The binder covers a largely hydrophobic surface of the LexA repressor, made up of the strand at the target's C terminus, a second strand that leads into a helix, and a loop rich in alanine and valine. Exposed strand edges offer backbone hydrogen bonds, while the side chains around them offer nonpolar packing and a few charges.

The target sequence: MTEPVEGRQRQILEFLRTHARQYSYPPTVREIGHAVGLSSSSTVQNHLNALETKGLIRRDPTKSRTVEVVGDAVMEAPVASNVLRLPLVGRVAAGTPLLAEQNVEDHITVGPEIAGGDDAYALTVHGDSMIGAGINDGDIVLVRPRHDAPADGTIVVARIENETTGEAEVTVKRFFRESDRIRLQPENPSLEPIYARDLAIEGVVTAVIRVIG

The starting design, a 75-residue minibinder: DYDDRERIYIRIRRTGDTIEYYSSDTEDLDDMELVARYDDGLLPPVEIGNYAFGPPFNFNDDPDANILIEIIIIR

In silico complex, binder last:
């Protein structure tokens, strides 16, 4: 048994949308069938009838090359062919690697242009230290892994050691190299910079994701 | 101090089975431009400009949900 009738109709719609972006003319029924793996023109016609009844396409069945997707071609985007499923890290348990299973609470999907690689990850922001940079408590930041020093002003995820507890803590700040130290700068005028000679850069922030409604 | 003015705002709204994608150069919600709309409850990955997006987390549990998610790309 192949896909349900609704699944084939989805495949036909996607082909029609893709074809419309690449060509100035609609495909034939035979071309539609080939694209979705249906050798019977009558089966393709039945799917087209169903889509037309649902108002999703229009056509003149007396003429070749008249099948068009109803709706806003201006509002249609191509179906993405390459997305990455990135781990979402919530709170980092003390003494654990950032991407340890216990720290990963969910996944998100984004394209490689945003992620910067398939080893990227997301991190939930806790606290208000970056509000001046538009990063709020509860936001999620996308992080491209990087362990060498970035350019000054780069928003980084860094691991610093709490000298009292000995526990490593993860923080989001702007990175600045000073003559014999690193300054991790909050974007919050109420908070003081963190200075360290020795810290671990976990990555650079490439995007912010938040629920706003 | 440091100014990240090269930011791109993508917004994704779910209203029931409708998914809408918006683009803007500003943080102003009244300024956003609808660039894609899907009415069939399927959440395909989509391309907007040079960026590809899958369904954000937390879309799957409430058929009456009205959720707006913002993605700010830092260049």

The binder's last strand pairs with the target from Thr206 to Gly213, and its preceding strand bonds to target Thr109 and Gly111. All structures and binding effects here are model predictions, and experiments might show otherwise. Each step mutates the current lead, which is initially the starting design.

Step 1 puts lysine in place of Tyr51 and valine in place of Ile74. Of lead and variant, the lead is predicted to bind far better. Its Tyr51 rests against target Glu113 and Ile114, and its Ile74 lies on target Thr206 and shares a backbone hydrogen bond with it. The variant cannot be placed reliably on the target. Lost nonpolar surface is a plausible cause, at either position.

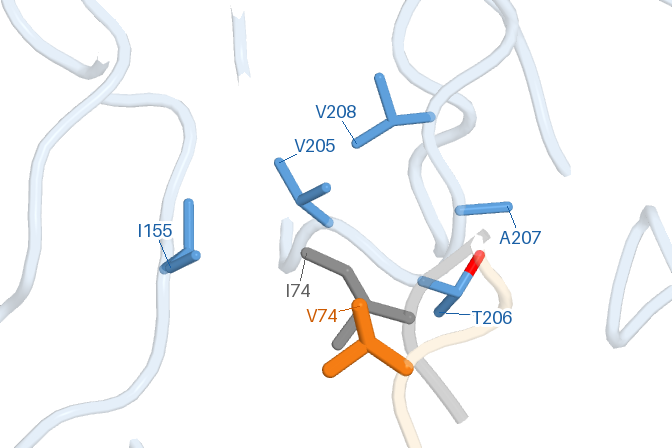
Valine in place of Ile74 near target Thr206 and Val208, with the old side chain gray, the new one orange and target residues blue. These views use one predicted model apiece and draw its polar contacts as dashes; the discussion ignores those that don't recur across predictions.

Step 2 puts proline in place of Asp4 and isoleucine in place of Tyr38. The modelled interface becomes neither stronger nor weaker. Binder position 4 has no lasting contact before or after, and position 38 gives up only a graze with target Ala77. The binder shifts, but apparently has little to lose here.

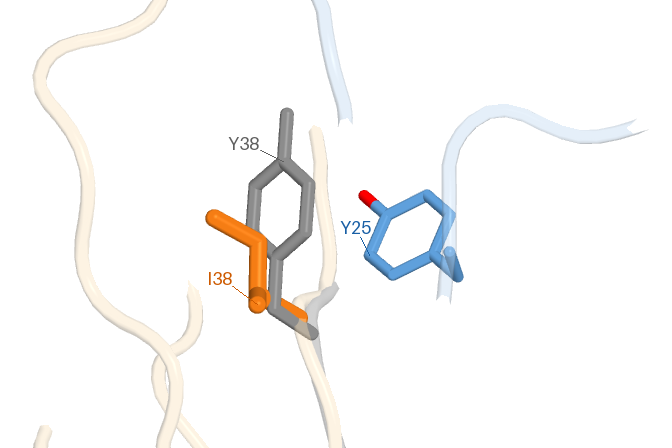
Isoleucine in place of Tyr38 near target Tyr25, with the old binder overlaid on the new pose.

Step 3 tries serine in place of Arg37 and isoleucine in place of Pro45. Predicted binding moves in neither direction. Binder position 37 stays free of the target, while position 45 loses its backbone bond to target Ala80 and its packing on Val83. The binder shifts, also losing the bond to target Gly111, and its Tyr2 finds target Phe176. These bonds seem dispensable in this setting.

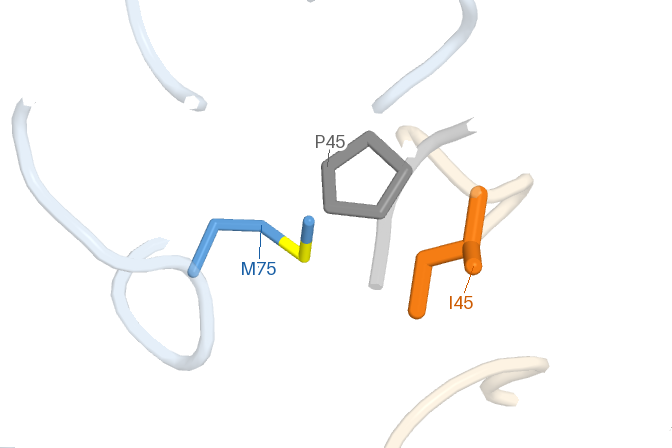
Isoleucine in place of Pro45 near target Met75, with the old binder overlaid on the new pose.

In step 4, with lysine in place of Tyr2 and glutamine in place of Glu70, the binder is expected to match the current lead. Lys2 drops the contact with target Gly153. Gln70 gives up the salt bridge to target Arg210 but keeps the backbone bond to it and the packing on target Ile212. This suggests that the strand pairing can do without the charge.

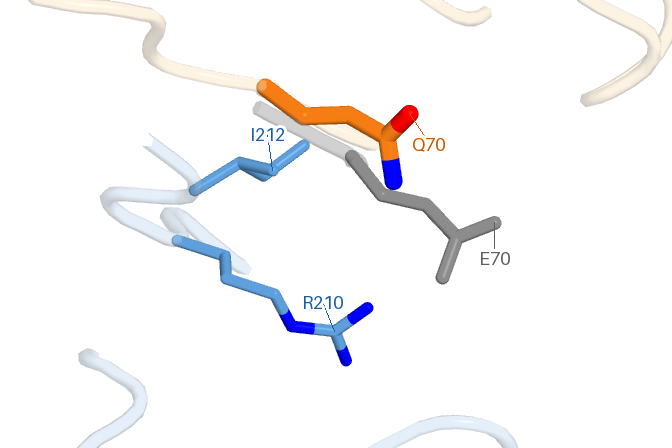
Glutamine in place of Glu70, beside target Arg210 and Ile212.

Step 5 puts methionine in place of Phe57 and aspartate in place of Glu70. The better predicted binder of the two is the current lead. Its Phe57 ring sits on target Ile108 and Ile140, which methionine only brushes. Asp70, one carbon shorter than glutamate, keeps the backbone bond to target Arg210 but loses the salt bridge. Either loss, or the accompanying shift of the binder, could contribute.

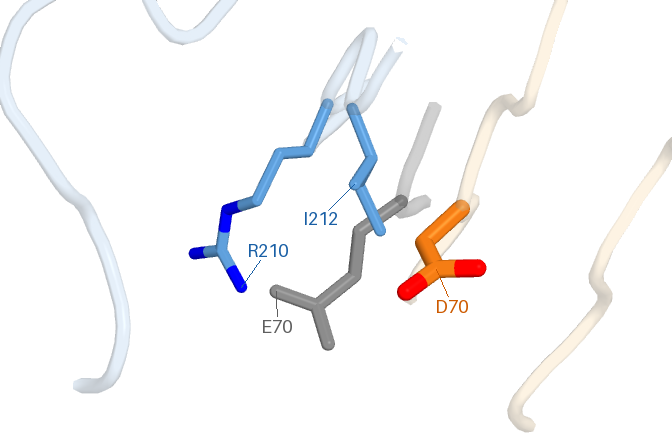
Aspartate in place of Glu70, beside target Arg210 and Ile212.

Step 6 brings lysine in place of Arg37 and glutamate in place of Ala52. The computed interface keeps about the same strength. Binder position 37 again has no stable partner. Ala52 had a backbone bond to target Gly111, whereas Glu52 only skims Gly111, Glu113 and Ile114 on the target. The contacts do not explain why this costs so little.

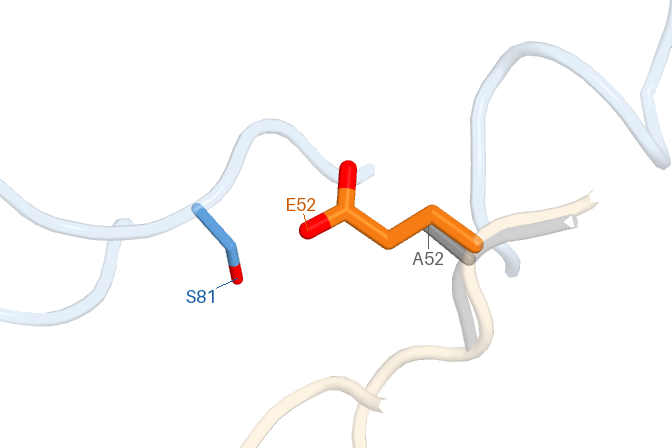
Glutamate in place of Ala52 near target Ser81, with the old binder overlaid on the new pose.

Step 7 puts leucine in place of Phe53 and tyrosine in place of Ile72. Predicted binding stays level. Leu53 loses the packing on target Ile114, which binder Ile71 now reaches. Tyr72 keeps the backbone bond and packing with target Val208 and adds a hydrogen bond to the backbone of target Gly134, while binder Arg7 loses its bond to target Ala133. Gains and losses may cancel.

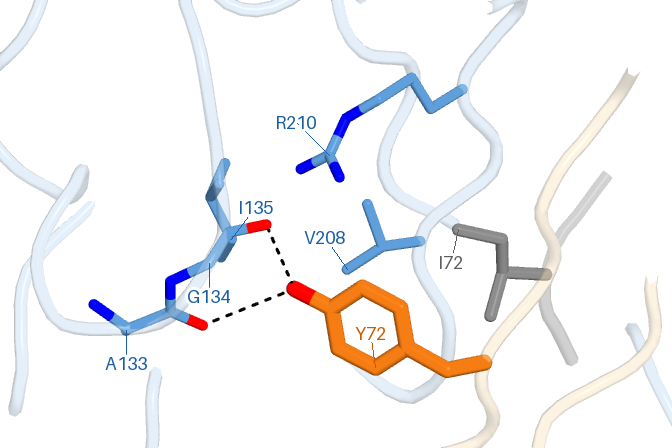
Tyrosine in place of Ile72, among target Ala133, Gly134 and Val208.

In step 8, with aspartate in place of Tyr2 and arginine in place of Tyr51, the binder is predicted to underperform the current lead. Asp2 leaves target Gly153. Arg51 forms a salt bridge with target Glu113 but no longer covers Ile114, and the neighbouring backbone bond to target Gly111 goes. A charge pair may be a poor substitute for aromatic packing, though Asp2 could also be responsible.

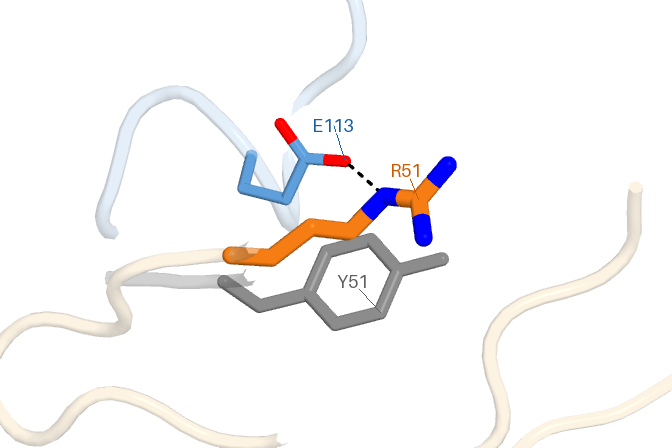
Arginine in place of Tyr51 near target Glu113, with the old binder overlaid on the new pose.

Step 9 puts arginine in place of Phe57 and aspartate in place of Glu70. Neither variant nor lead is clearly the better predicted binder. Arg57 leaves target Ile108 and Ile140, and Asp70 again lacks the salt bridge. As the binder shifts, however, its Ile48 takes over target Ile108 and its Glu47 gains a backbone bond to target Thr109. This compensation may explain the difference from step 5.

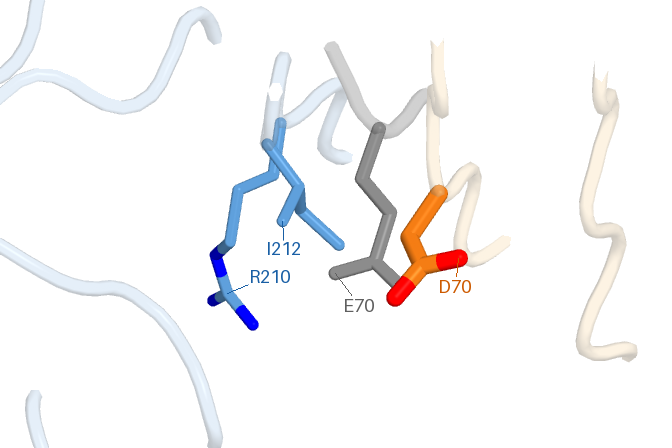
Aspartate in place of Glu70, with target Arg210 and Ile212.

Step 10 tries threonine in place of Val46 and serine in place of Ile71. The modelled interface becomes far weaker. In the lead, Val46 only grazes target Pro78 and Ala80, while Ile71 lies against target Ile209 in the middle of the paired strand. The variant has no dependable bound arrangement. A small polar serine facing that hydrophobic residue is the likelier cause, although the mutations are not separated.

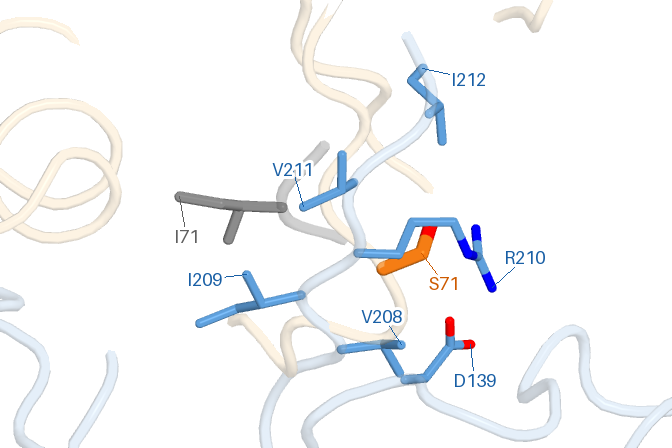
Serine in place of Ile71 near target Ile209 and Val211, with the variant overlaid on the earlier design's pose.

Step 11 puts isoleucine in place of Ala36 and tryptophan in place of Tyr51. Predicted binding goes neither up nor down. Binder position 36 stays out of contact. Trp51 makes only light contact with target Ile114, where tyrosine covered both it and Glu113. A large aromatic residue seems acceptable here even with looser packing.

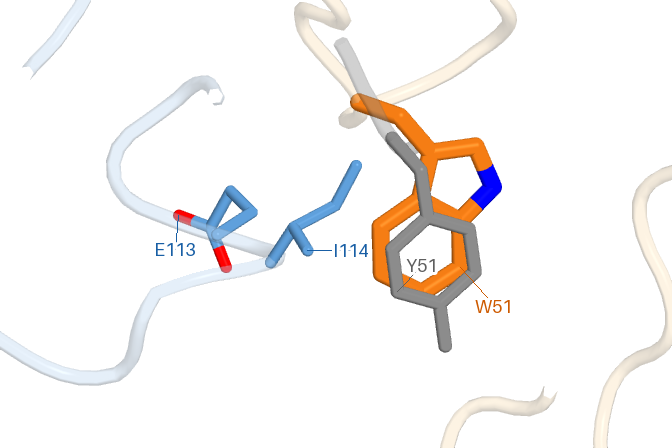
Tryptophan in place of Tyr51, beside target Glu113 and Ile114.

In step 12, with aspartate in place of Tyr2 and leucine in place of Val46, the binder is expected to fall short of the current lead. Asp2 loses target Gly153, and Leu46 loses faint contacts with target Pro78 and Ala80. Both variants with Asp2 have fared worse, yet Lys2 lost the same contact without evident harm. That casts suspicion on aspartate itself, without isolating it.

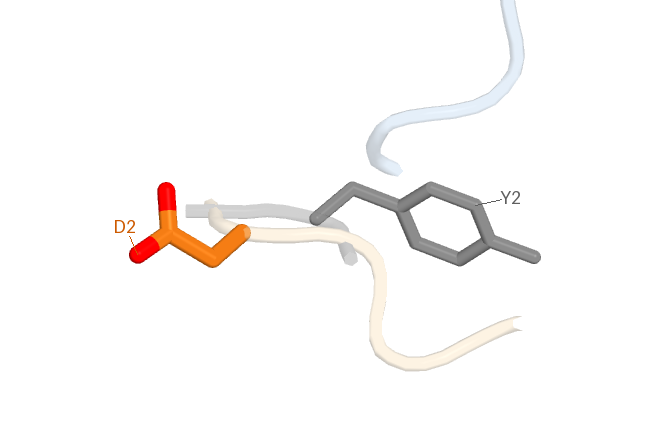
Aspartate in place of Tyr2, with the old binder overlaid on the new pose and no target residue close enough to draw.

Step 13 puts isoleucine in place of Arg37 and arginine in place of Asn58. Of the two designs, the variant is the better predicted binder, and it becomes the current lead with both mutations. Neither old residue held a stable contact, and Ile37 makes none. Arg58 just reaches target Leu88 and Thr124 as the binder shifts. Such sparse contacts do not account for the gain.

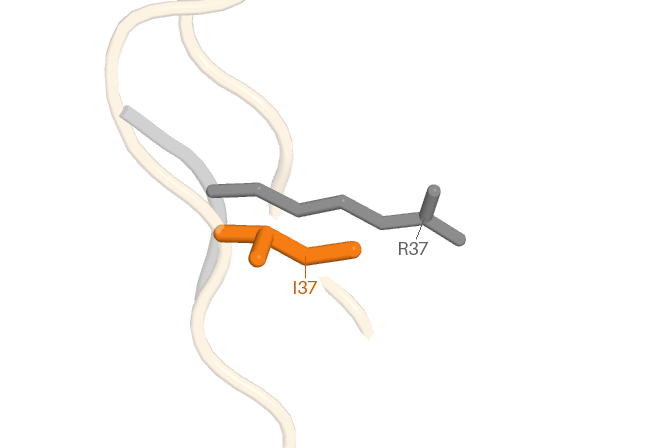
Isoleucine in place of Arg37, with the old binder overlaid on the new pose and no target residue close enough to draw.

Step 14 brings asparagine in place of Ala52 and glycine in place of Phe59. The computed interface weakens greatly. Asn52 loses the backbone bond to target Gly111, and the binder sits differently altogether. Binder position 59 has no lasting contact in either form. Since steps 3 and 6 tolerated losing that bond, the cause may lie elsewhere, perhaps in flexible glycine unsettling the binder's helix.

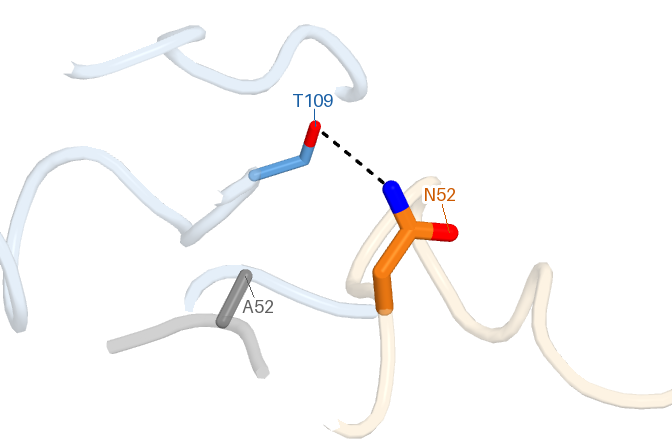
Asparagine in place of Ala52 near target Thr109, with the old binder overlaid on the new pose.

Step 15 puts histidine in place of Arg5 and leucine in place of Ile72. Predicted binding holds steady, and the lead is unchanged. Binder position 5 remains off the interface. Leu72 keeps both the backbone bond and the packing with target Val208, as tyrosine did, so this site seems to accept nonpolar bulk of several shapes.

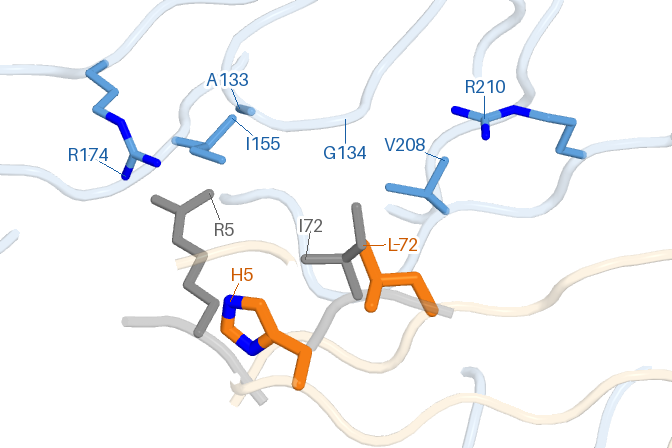
Leucine in place of Ile72 and histidine in place of Arg5, with target Gly134, Arg174 and Val208.

In step 16, with isoleucine in place of Asp1 and lysine in place of Phe57, the variant is predicted to outbind the current lead, and both mutations carry forward. Ile1 has no stable contact, nor had Asp1. Phe57 by now only skimmed target Asp106 and His107, whereas Lys57 bonds to Asp106 through its own backbone. Binder Leu34, Pro44 and Pro45 also gain contacts with target Lys54, Val79 and Thr109, respectively. Lysine may suit this acidic neighbourhood, but neither mutation can be credited alone.

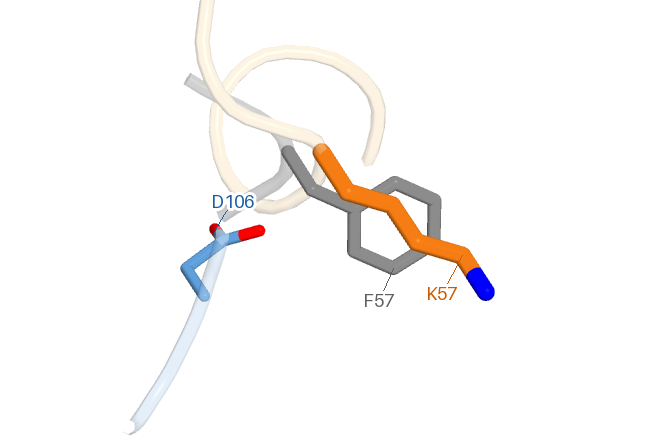
Lysine in place of Phe57 near target Asp106, with the old binder overlaid on the new pose.

Step 17 puts arginine in place of Glu47 and valine in place of Tyr51. Between the two, the current lead is by far the better predicted binder. Glu47 lay against target Ala80, while Arg47 merely brushes target Pro78. Val51 keeps target Ile114 but trades Glu113 for Val110, and the binder docks differently. Nonpolar character alone may not replace the ring, though the charge reversal could matter as much.

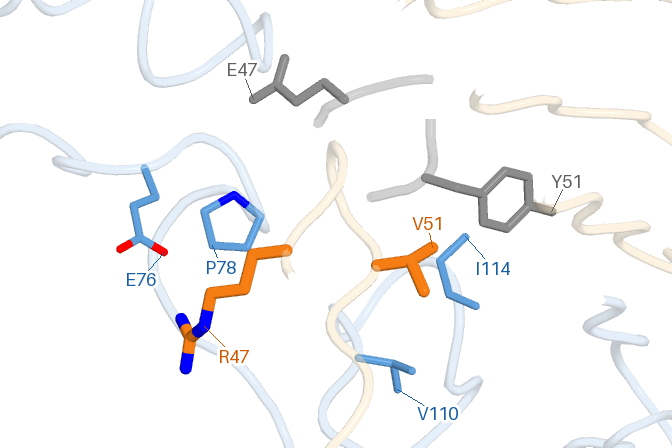
Valine in place of Tyr51 and arginine in place of Glu47 near target Pro78, Val110 and Ile114, with the old binder overlaid on the new pose.

Step 18 tries proline in place of Leu29 and leucine in place of Ile67. The modelled interface becomes weaker. Binder position 29 is out of contact either way, and position 67 keeps target Val211. The binder shifts, losing contacts with target Val79 and Ala80 while gaining others with Leu88 and Val110. The effect appears indirect, possibly from proline constraining its loop.

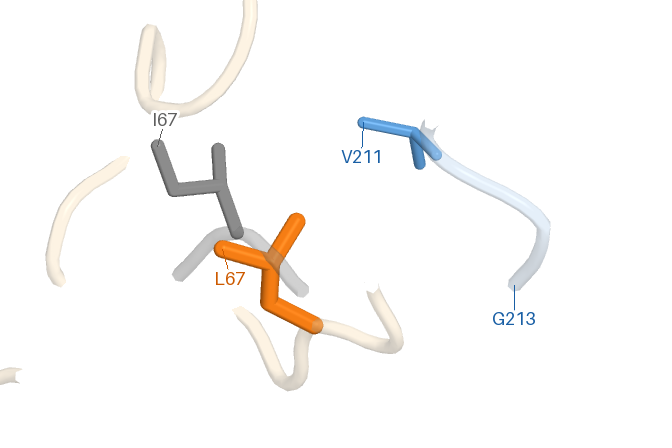
Leucine in place of Ile67, beside target Val211 and Gly213.

The best design overall comes from step 16, with isoleucine in place of both Asp1 and Arg37, lysine in place of Phe57 and arginine in place of Asn58. It is predicted to bind far better than the start, through a confidently modelled interface.

Its sequence: IYDDRERIYIRIRRTGDTIEYYSSDTEDLDDMELVAIYDDGLLPPVEIGNYAFGPPKRFNDDPDANILIEIIIIR

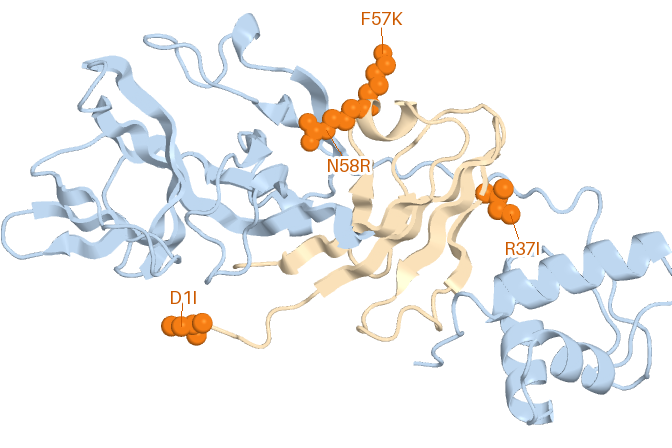
The whole final complex, with the target pale blue, the binder pale orange and side chains that differ from the start as orange spheres.

The predictions favor a binder that pairs with the target's C-terminal strand. Binder Leu68, Glu70, Ile72 and Ile74 form backbone bonds with target Ile212, Arg210, Val208 and Thr206, while binder Ile71 and Ile73 cover target Ile209 and Ile114. Position 71 appears to need a hydrophobic side chain, position 72 accepts leucine or tyrosine, and the salt bridge at position 70 seems optional. Binder position 51 does best with an aromatic ring by target Ile114.

Around this core, the favored design rests Pro44 and Pro45 on target Val79 and brings basic residues to an acidic patch: Lys57 and Arg58 bond through their backbones to target Asp106, and Arg58 forms a salt bridge with target Glu105. Its Ile37 also makes a backbone bond with target Met75. Because the mutations came in pairs, the cautions are provisional, but the predictions argue against a small polar residue at binder position 71, a nonaromatic one at 51, aspartate at 2, and asparagine at 52 together with glycine at 59.